User: What is the target, and where does the antibody sit on it?

Advisor: It is a bacterial acylphosphatase. The antibody Fv sits against two helices and their neighbouring loops, a surface that mixes charged and hydrophobic side chains. All structures and binding outcomes here are computed, not measured.

User: These are the starting sequences.

Target: MAMVRIQAIVRGRVQGVLFRDYTVKEAGRFGLSGWVRNREDGTVETEFQGDAEEVALMVNWLRQGSPLSQVTGVDTASAKVNPEESGFMVRY

Antibody: VH: QITLKESGPTLVKPTQTLTLTCTFSGFSVDDPGVYVSWIRQPPGKALEWLASILYDDLKLYNPSLKSRLTVTKDTSKNQVVLTMTNMDPVDTATYYCARFYLFGPNYWGQGTLVTVSS VL: DIQMTQSPSSLSTSVGDRVTITCRASQDISNYLAWYQQKPGKAPKLLIYDASTLQSGVASRFSGSGSGTDFTFTISSLQPEDVATYFCQQDWSPQLTFGQGTKLEIK

Predicted starting complex, target first:
Amino acid sequence: MAMVRIQAIVRGRVQGVLFRDYTVKEAGRFGLSGWVRNREDGTVETEFQGDAEEVALMVNWLRQGSPLSQVTGVDTASAKVNPEESGFMVRY
Amino acid sequence: QITLKESGPTLVKPTQTLTLTCTFSGFSVDDPGVYVSWIRQPPGKALEWLASILYDDLKLYNPSLKSRLTVTKDTSKNQVVLTMTNMDPVDTATYYCARFYLFGPNYWGQGTLVTVSS
Amino acid sequence: DIQMTQSPSSLSTSVGDRVTITCRASQDISNYLAWYQQKPGKAPKLLIYDASTLQSGVASRFSGSGSGTDFTFTISSLQPEDVATYFCQQDWSPQLTFGQGTKLEIK
């Protein structure tokens, strides 16, 4: 079972629409650890890690986004796994 | 202990404006992930969502009733207020306020029956 | 908007029987589904949230399952006090929608 980590930048109407709250809930449901934050350029940035299958599901979820959001793009990149990380939280 | 209670008139005449107040305790409507909704239930019928007001003051309305509805909040008083214009006898229902939370259970008030008749 | 189609509309069965009620969403709502019990003249009582999480103080004979669009509510052994209307509710979106309800009676 390989642990992988992804950084994602979510573009669109993604701030002020509960996006971070839904990201925390969905990441928890998939058993992922990491974080999510709003960027000053209006995007949402998240990093998450876990089982490769659940990480792929999380990336797919980000393309849909929270119900009030309008996602226009998701840019992903591999990131270095942090094996001591637990939980999923909002960063400020 | 989270509680909610609806208050306002129980009898209104057709064409009048209904104003209902939801007074609650045990949470703030500004808490992240929280929203308060108004839902009604005509006698013997299904529940119908009317409006939601979110923690950042975003407001959502049932599209079929949107022109008649206004929802506002007063965080310092722990209140959410619904206004519904041009009442008609078909609007006779029990009106509920309820708190929804993304990371936990939901809580409902006891409801208040509003009768619309001349 | 998200339509919730609930089945059956009514059900009559015996004390001790297993009861199954289903709810289908018109779109993927993940696990954002709640089940309520409502008795005449009373506010809805939350039984299950997040599709399968039992609310505190609710008897263990009640359970829920499902994700996506298809959800099931079960009473493992019907009790006399379970006579009520049961309905599902999605809260994926704050634009809430409800099933029409299932009226449960004892033979």

How are the residues labelled?

Advisor: HC and LC mark the antibody's heavy and light chains, and residues without a chain label belong to the target. Numbering is sequential along each chain.

User: What happens with HC L102N and LC W92F?

Advisor: Predicted binding is much weaker. In the starting design, HC Leu102 rests against target Asp21 and Tyr22, while LC Trp92 meets Tyr22, Trp61 and Pro67. Both replacements reduce hydrophobic surface around Tyr22, a possible cause, but the mutant has no reliable pose to inspect. The starting design remains the current lead.

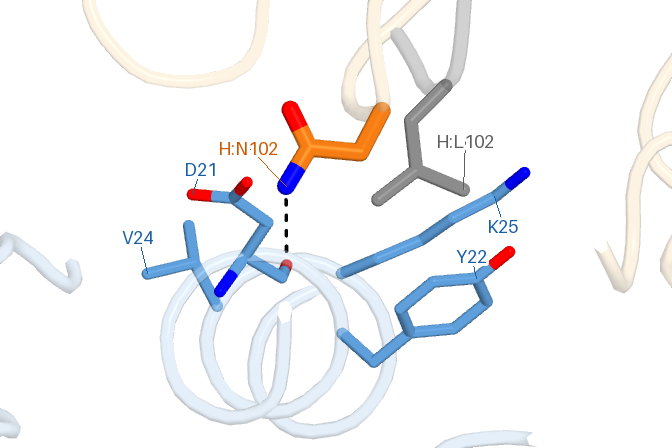
HC L102N beside target Asp21, Tyr22 and Lys25, with the old side chain gray, the new one orange and target residues blue. Only one of the repeated predictions is pictured each time, with dashes for its possible hydrogen bonds; the description keeps to bonds found in a majority of the models.

User: How about HC L54Y and F103W with LC D50N?

Advisor: Together they are predicted to be strongly deleterious. LC Asn50 loses the aspartate's salt bridge to target Lys25. HC Trp103 keeps Lys25 but gives up Asp21 and Val24, while HC Tyr54 stays against Leu18. Other contacts shift too, so the lost charge pair may be only part of the cost.

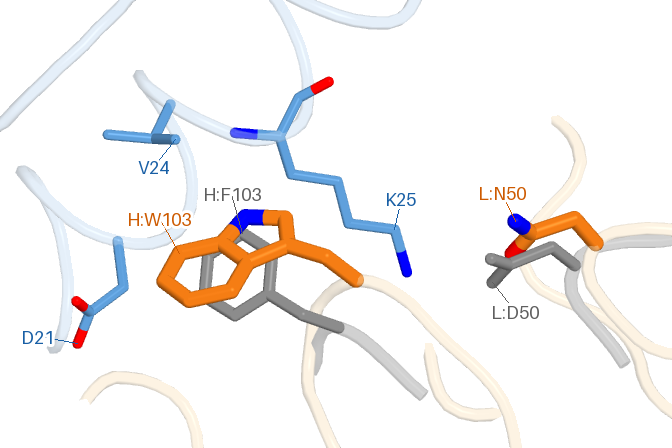
HC F103W and LC D50N near target Asp21, Val24 and Lys25.

User: And HC L60V with LC N31D and Q95K?

Advisor: Predicted binding is weaker. The shorter HC Val60 only grazes target Leu68, and LC Asp31 mostly loses touch with Arg29 despite its complementary charge. LC Lys95 gains a contact with Leu68, apparently too little to compensate.

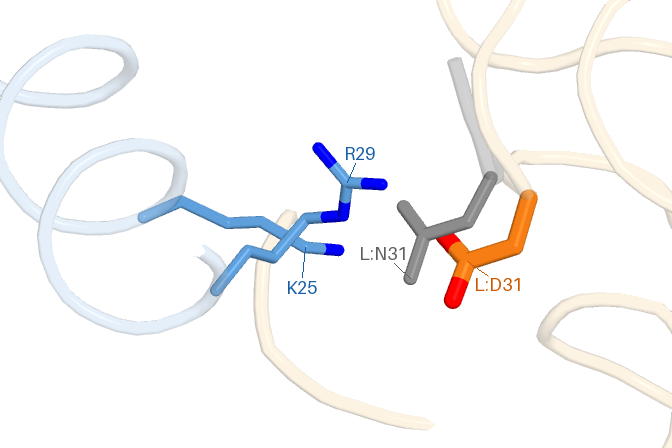
LC N31D near target Lys25 and Arg29.

User: What do HC Y55R and LC S93N do?

Advisor: Predicted binding is stronger, and this mutant becomes the current lead. In CDR-H2, HC Tyr55 touches target Leu18 and hydrogen-bonds to Asp21; arginine instead makes a salt bridge to Asp21, though it lies near the positive Arg20. LC Asn93 meets Pro67 as serine does. The salt bridge is a plausible reason, but neither replacement is tested alone.

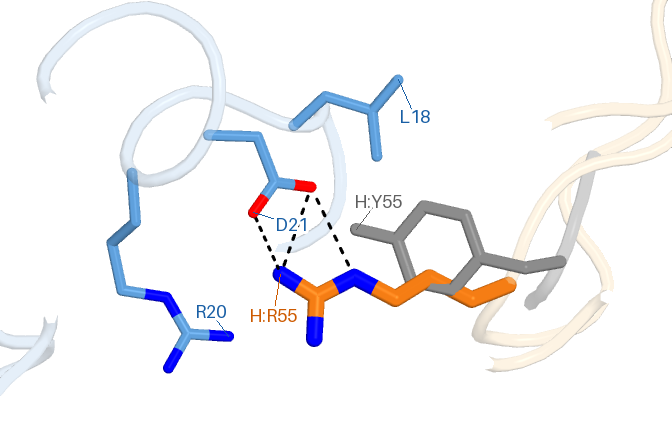
HC Y55R among target Leu18, Arg20 and Asp21.

User: What about HC L58R and LC D91Y?

Advisor: The pair is predicted to be deleterious. HC Leu58 only brushes target Gly16 and Leu68, whereas arginine approaches Arg13, where like charges may repel. LC Tyr91, despite its size, stays at the fringe of Tyr22 just as aspartate does.

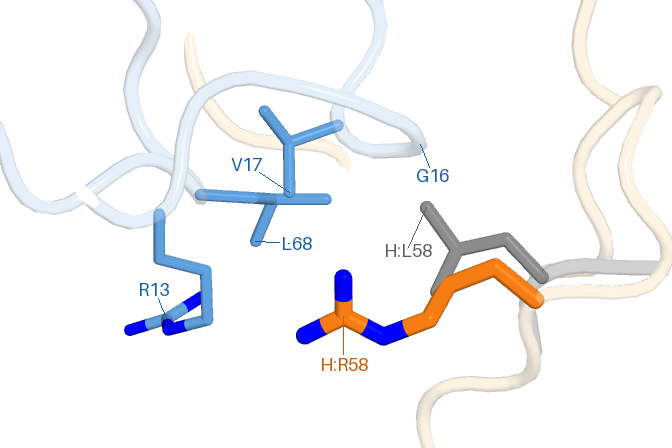
HC L58R near target Arg13, Gly16 and Leu68.

User: How do HC L102T and F103M fare?

Advisor: Predicted binding is far weaker. In CDR-H3, HC Thr102 retains target Tyr22 and the backbone hydrogen bond with Lys25, and HC Met103 retains Val24 and Lys25. Both lose Asp21, however, which suggests that the loop covers this helix less completely.

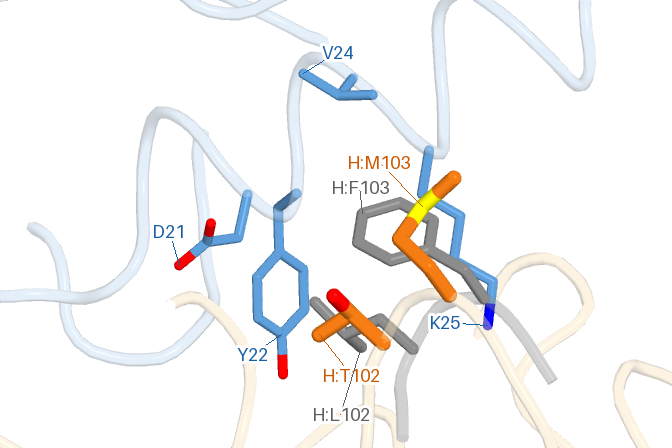
HC L102T and F103M against target Asp21, Tyr22, Val24 and Lys25.

User: Suppose HC L54W and R55Y are combined with LC Y32F?

Advisor: That is predicted to be strongly deleterious. No dependable pose emerges, so the explanation rests on the current lead. There, HC Arg55 pairs with target Asp21, LC Tyr32 hydrogen-bonds to Glu26, and HC Leu54 touches Leu18. The mutant removes the charge and the hydroxyl and may crowd Leu18.

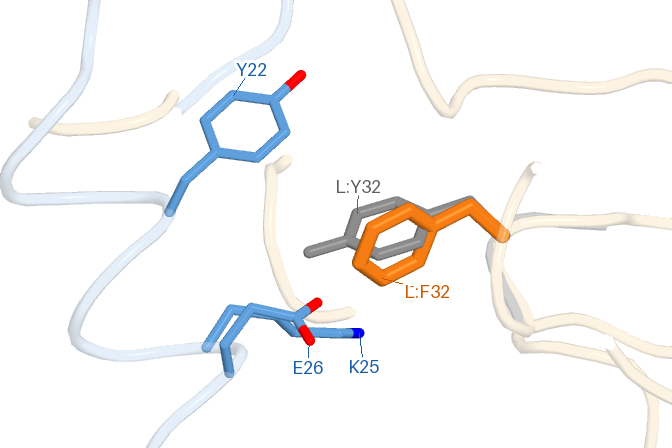
LC Y32F laid onto the current lead's pose, near target Tyr22, Lys25 and Glu26.

User: What if LC Y32F comes with LC D91I and HC L58N instead?

Advisor: Predicted binding is again much weaker. LC Phe32 keeps its ring against target Tyr22 and Lys25 but cannot hydrogen-bond to Glu26. HC Asn58 gains a hydrogen bond to the Gly16 backbone, and LC Ile91 still only skims Tyr22. The missing hydroxyl is a suspect shared by both mutants, although neither isolates it.

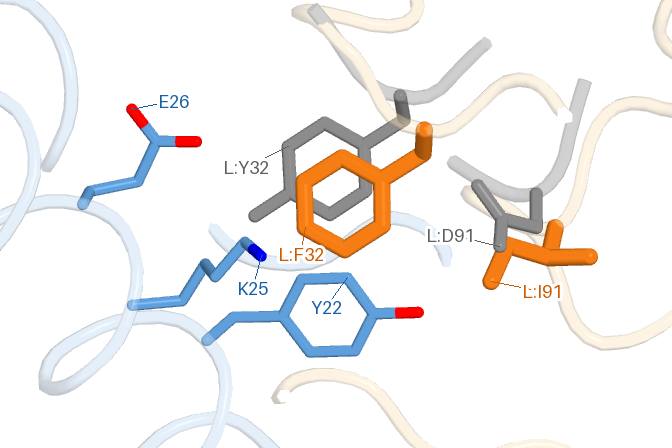
LC Y32F and D91I near target Tyr22, Lys25 and Glu26.

User: What comes of HC L102Y and F103Y with LC W92L?

Advisor: They are predicted to be highly deleterious. The original side chains cover the target helix from Asp21 to Lys25 and reach Pro67. A bulkier residue at HC 102 and a smaller one at LC 92 could spoil the fit around Tyr22, but the modelled pose is too uncertain to tell.

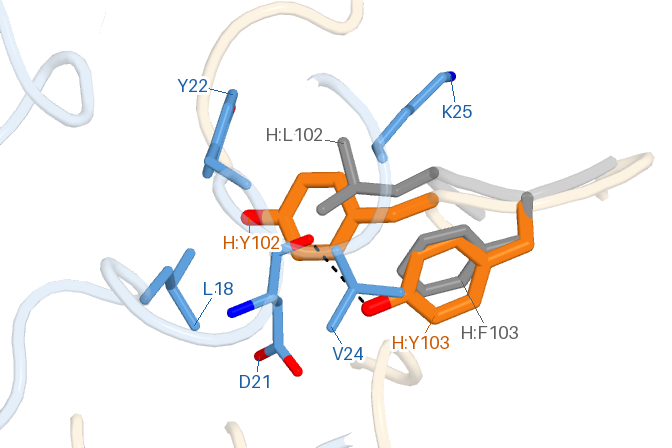
HC L102Y and F103Y near target Asp21, Tyr22, Val24 and Lys25.

User: And HC L54V with F103L?

Advisor: This pair is predicted to be about neutral, and the current lead stays. HC Val54 still reaches target Leu18, while HC Leu103 keeps Val24 and Lys25 but loses Asp21. Smaller hydrophobic residues seem tolerated here, so losing Asp21 at HC 103 is unlikely by itself to explain the earlier methionine-containing mutant.

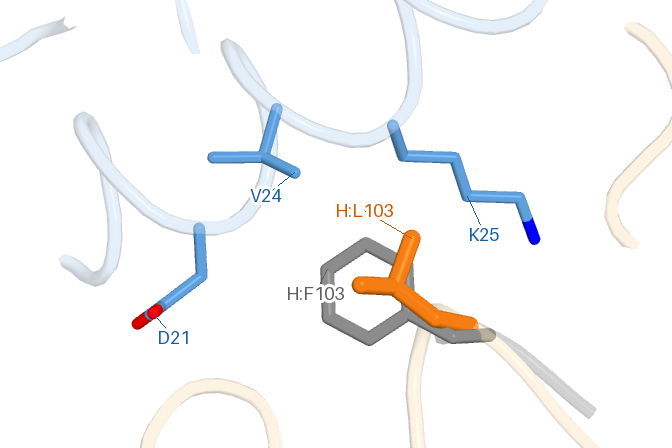
HC F103L beside target Asp21, Val24 and Lys25.

User: How does HC L102N behave with LC S30R and W92Y?

Advisor: Predicted binding is far weaker, with no trustworthy pose. The leucine and tryptophan flanking target Tyr22 are again both gone. In addition, LC Ser30 hydrogen-bonds to Arg29 in the current lead, and an arginine in its place might be repelled.

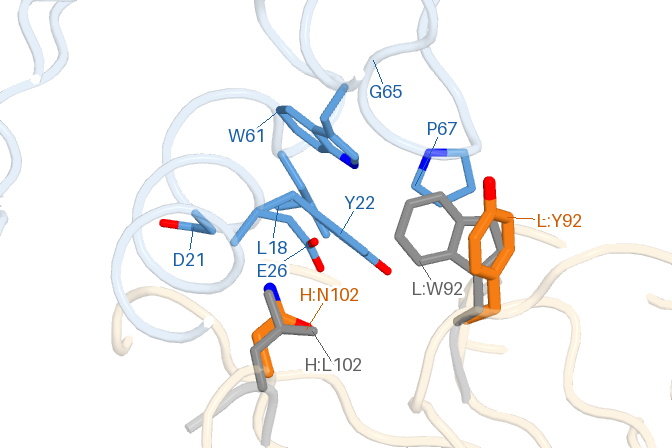
LC W92Y and HC L102N laid onto the current lead's pose, near target Tyr22, Trp61 and Pro67.

User: What about LC S30D and N93I?

Advisor: The combination is predicted to be strongly deleterious. LC Asp30 turns the hydrogen bond with target Arg29 into a salt bridge, and LC Ile93 adds Leu68 to its Pro67 contact. But the aspartate also sits near the negative Glu26, LC Tyr32 loses its bond to Glu26, and HC Leu60 leaves Leu68. Those disruptions appear to outweigh the new contacts.

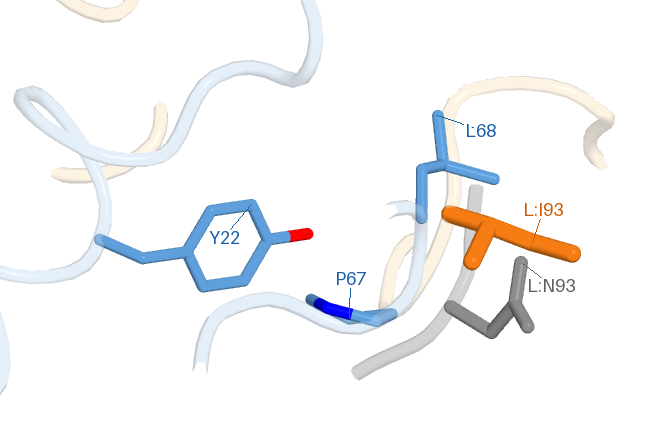
LC N93I near target Tyr22, Pro67 and Leu68.

User: And LC S30Y with W92T?

Advisor: Predicted binding is much weaker. Threonine is probably too small to span target Tyr22, Trp61 and Pro67 as tryptophan does, and tyrosine adds bulk where serine bonds to Arg29. The mutant cannot be placed with confidence, so its own contacts are unknown.

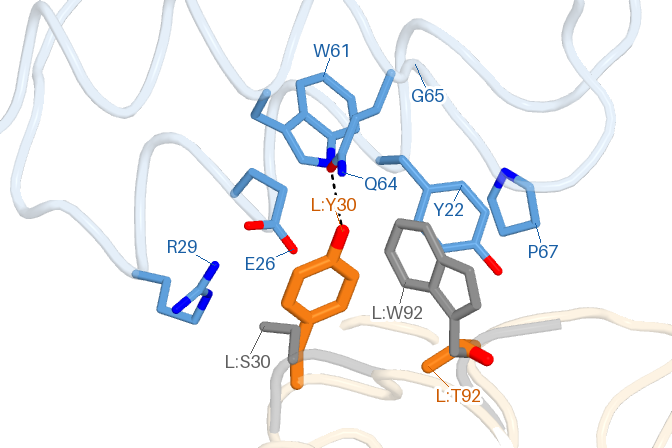
LC W92T and S30Y near target Tyr22, Arg29, Trp61 and Pro67.

User: What happens with HC R55Q plus LC N31E and Q95A?

Advisor: These replacements are predicted to be beneficial, and all three enter the current lead. HC Gln55 gives up the salt bridge to target Asp21, but touches Leu18 and removes the like charge beside Arg20. LC Glu31 lies against Arg29, which asparagine hardly reaches in the previous lead, and LC Ser30 gains a hydrogen bond to Glu26. LC 95 has no steady contact before or after. The share due to each replacement is unresolved.

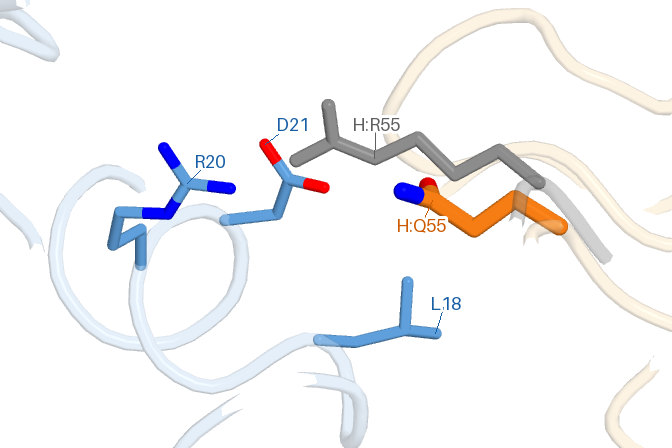
HC R55Q among target Leu18, Arg20 and Asp21.

User: How about HC L102K and F103Y with LC S30R?

Advisor: Predicted binding is far weaker. Yet HC Lys102 adds a hydrogen bond to target Tyr22, HC Tyr103 bonds to the Asp21 backbone, and LC Arg30 trades serine's bonds for a Glu26 salt bridge and contacts with Trp61 and Gln64. The contacts do not explain the result, though burying a charge in place of HC Leu102 could be costly.

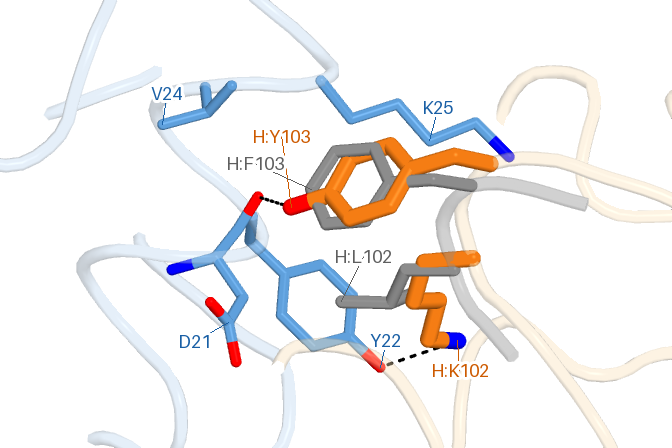
HC L102K and F103Y against target Asp21, Tyr22, Val24 and Lys25.

User: What do HC P32G, G33T and L54I do?

Advisor: They are predicted to be deleterious. In CDR-H1, HC Thr33 loses glycine's backbone hydrogen bond to target Asp21, while HC Gly32, like proline, makes only glancing contact. HC Ile54 loosens its hold on Leu18, and HC Gln55 loses that contact. Branching close to the backbone may fit poorly here, although valine is tolerated at HC 54.

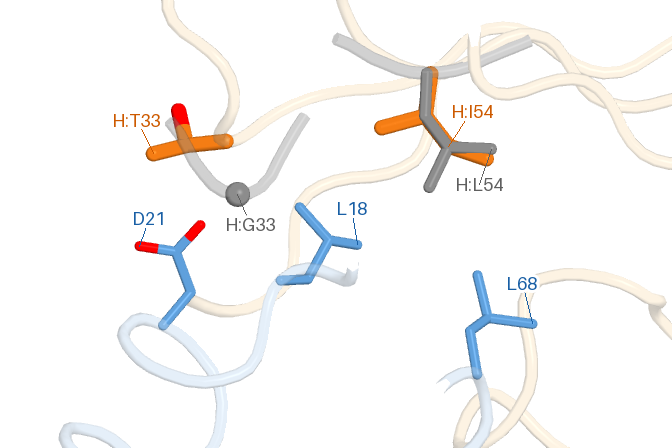
HC G33T and L54I near target Leu18, Asp21 and Leu68.

User: And HC P32L with Q55R?

Advisor: Predicted binding is stronger, making this mutant the current lead. Where proline scarcely meets target Asp21, HC Leu32 settles against it and extends to Val90 on a strand. HC Arg55 restores the Asp21 salt bridge, again near Arg20. Some contacts fade: HC Phe103 with Asp21, LC Ser30 with Glu26, and LC Glu31 with Arg29. The added hydrophobic reach may help, but it is not isolated from the arginine.

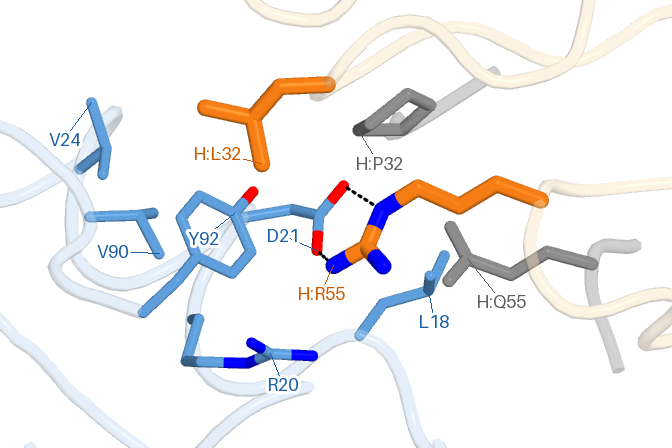
HC Q55R and P32L near target Leu18, Arg20, Asp21 and Val90.

User: Which design is best overall?

Advisor: That last mutant, whose predicted binding is much stronger than the starting design's, with a confidently modelled interface. It carries HC P32L and Y55R, and LC N31E, S93N and Q95A.

Final antibody: VH: QITLKESGPTLVKPTQTLTLTCTFSGFSVDDLGVYVSWIRQPPGKALEWLASILRDDLKLYNPSLKSRLTVTKDTSKNQVVLTMTNMDPVDTATYYCARFYLFGPNYWGQGTLVTVSS VL: DIQMTQSPSSLSTSVGDRVTITCRASQDISEYLAWYQQKPGKAPKLLIYDASTLQSGVASRFSGSGSGTDFTFTISSLQPEDVATYFCQQDWNPALTFGQGTKLEIK

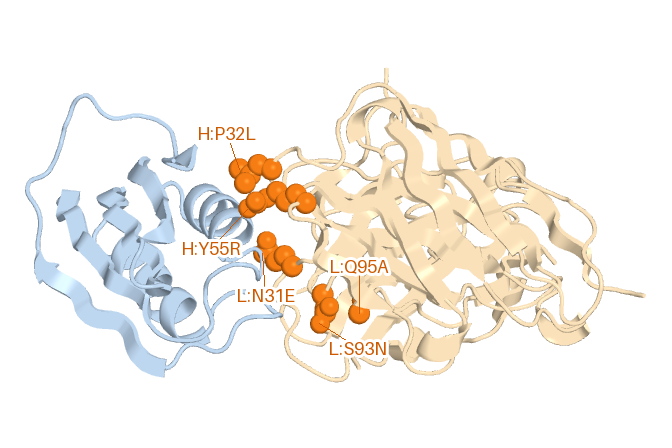
The whole final complex, with the target pale blue, the antibody pale orange and side chains that differ from the start as orange spheres.

User: What does this target want from a binder?

Advisor: The predictions favor a hydrophobic core around target Tyr22, formed by HC Leu102, LC Trp92 and LC Tyr32, with the tyrosine also bonding to Glu26 and LC Asp50 pairing with Lys25. Every mutant altering one of these four has much weaker predicted binding, though always with other replacements present.

Around that core, they favor leucine at HC 32 to reach Val90, glycine at HC 33 for the backbone bond to Asp21, and leucine at HC 60 against Leu68. HC 54 accepts leucine or valine, and HC 103 phenylalanine or leucine. Arginine and glutamine at HC 55 both appear in improved designs, so the salt bridge there seems optional.

They disfavor polar or bulky residues at HC 102, smaller ones at LC 92, and charges placed beside like charges at HC 58 or LC 30. Extra polar contacts do not appear to make up for disturbing the core.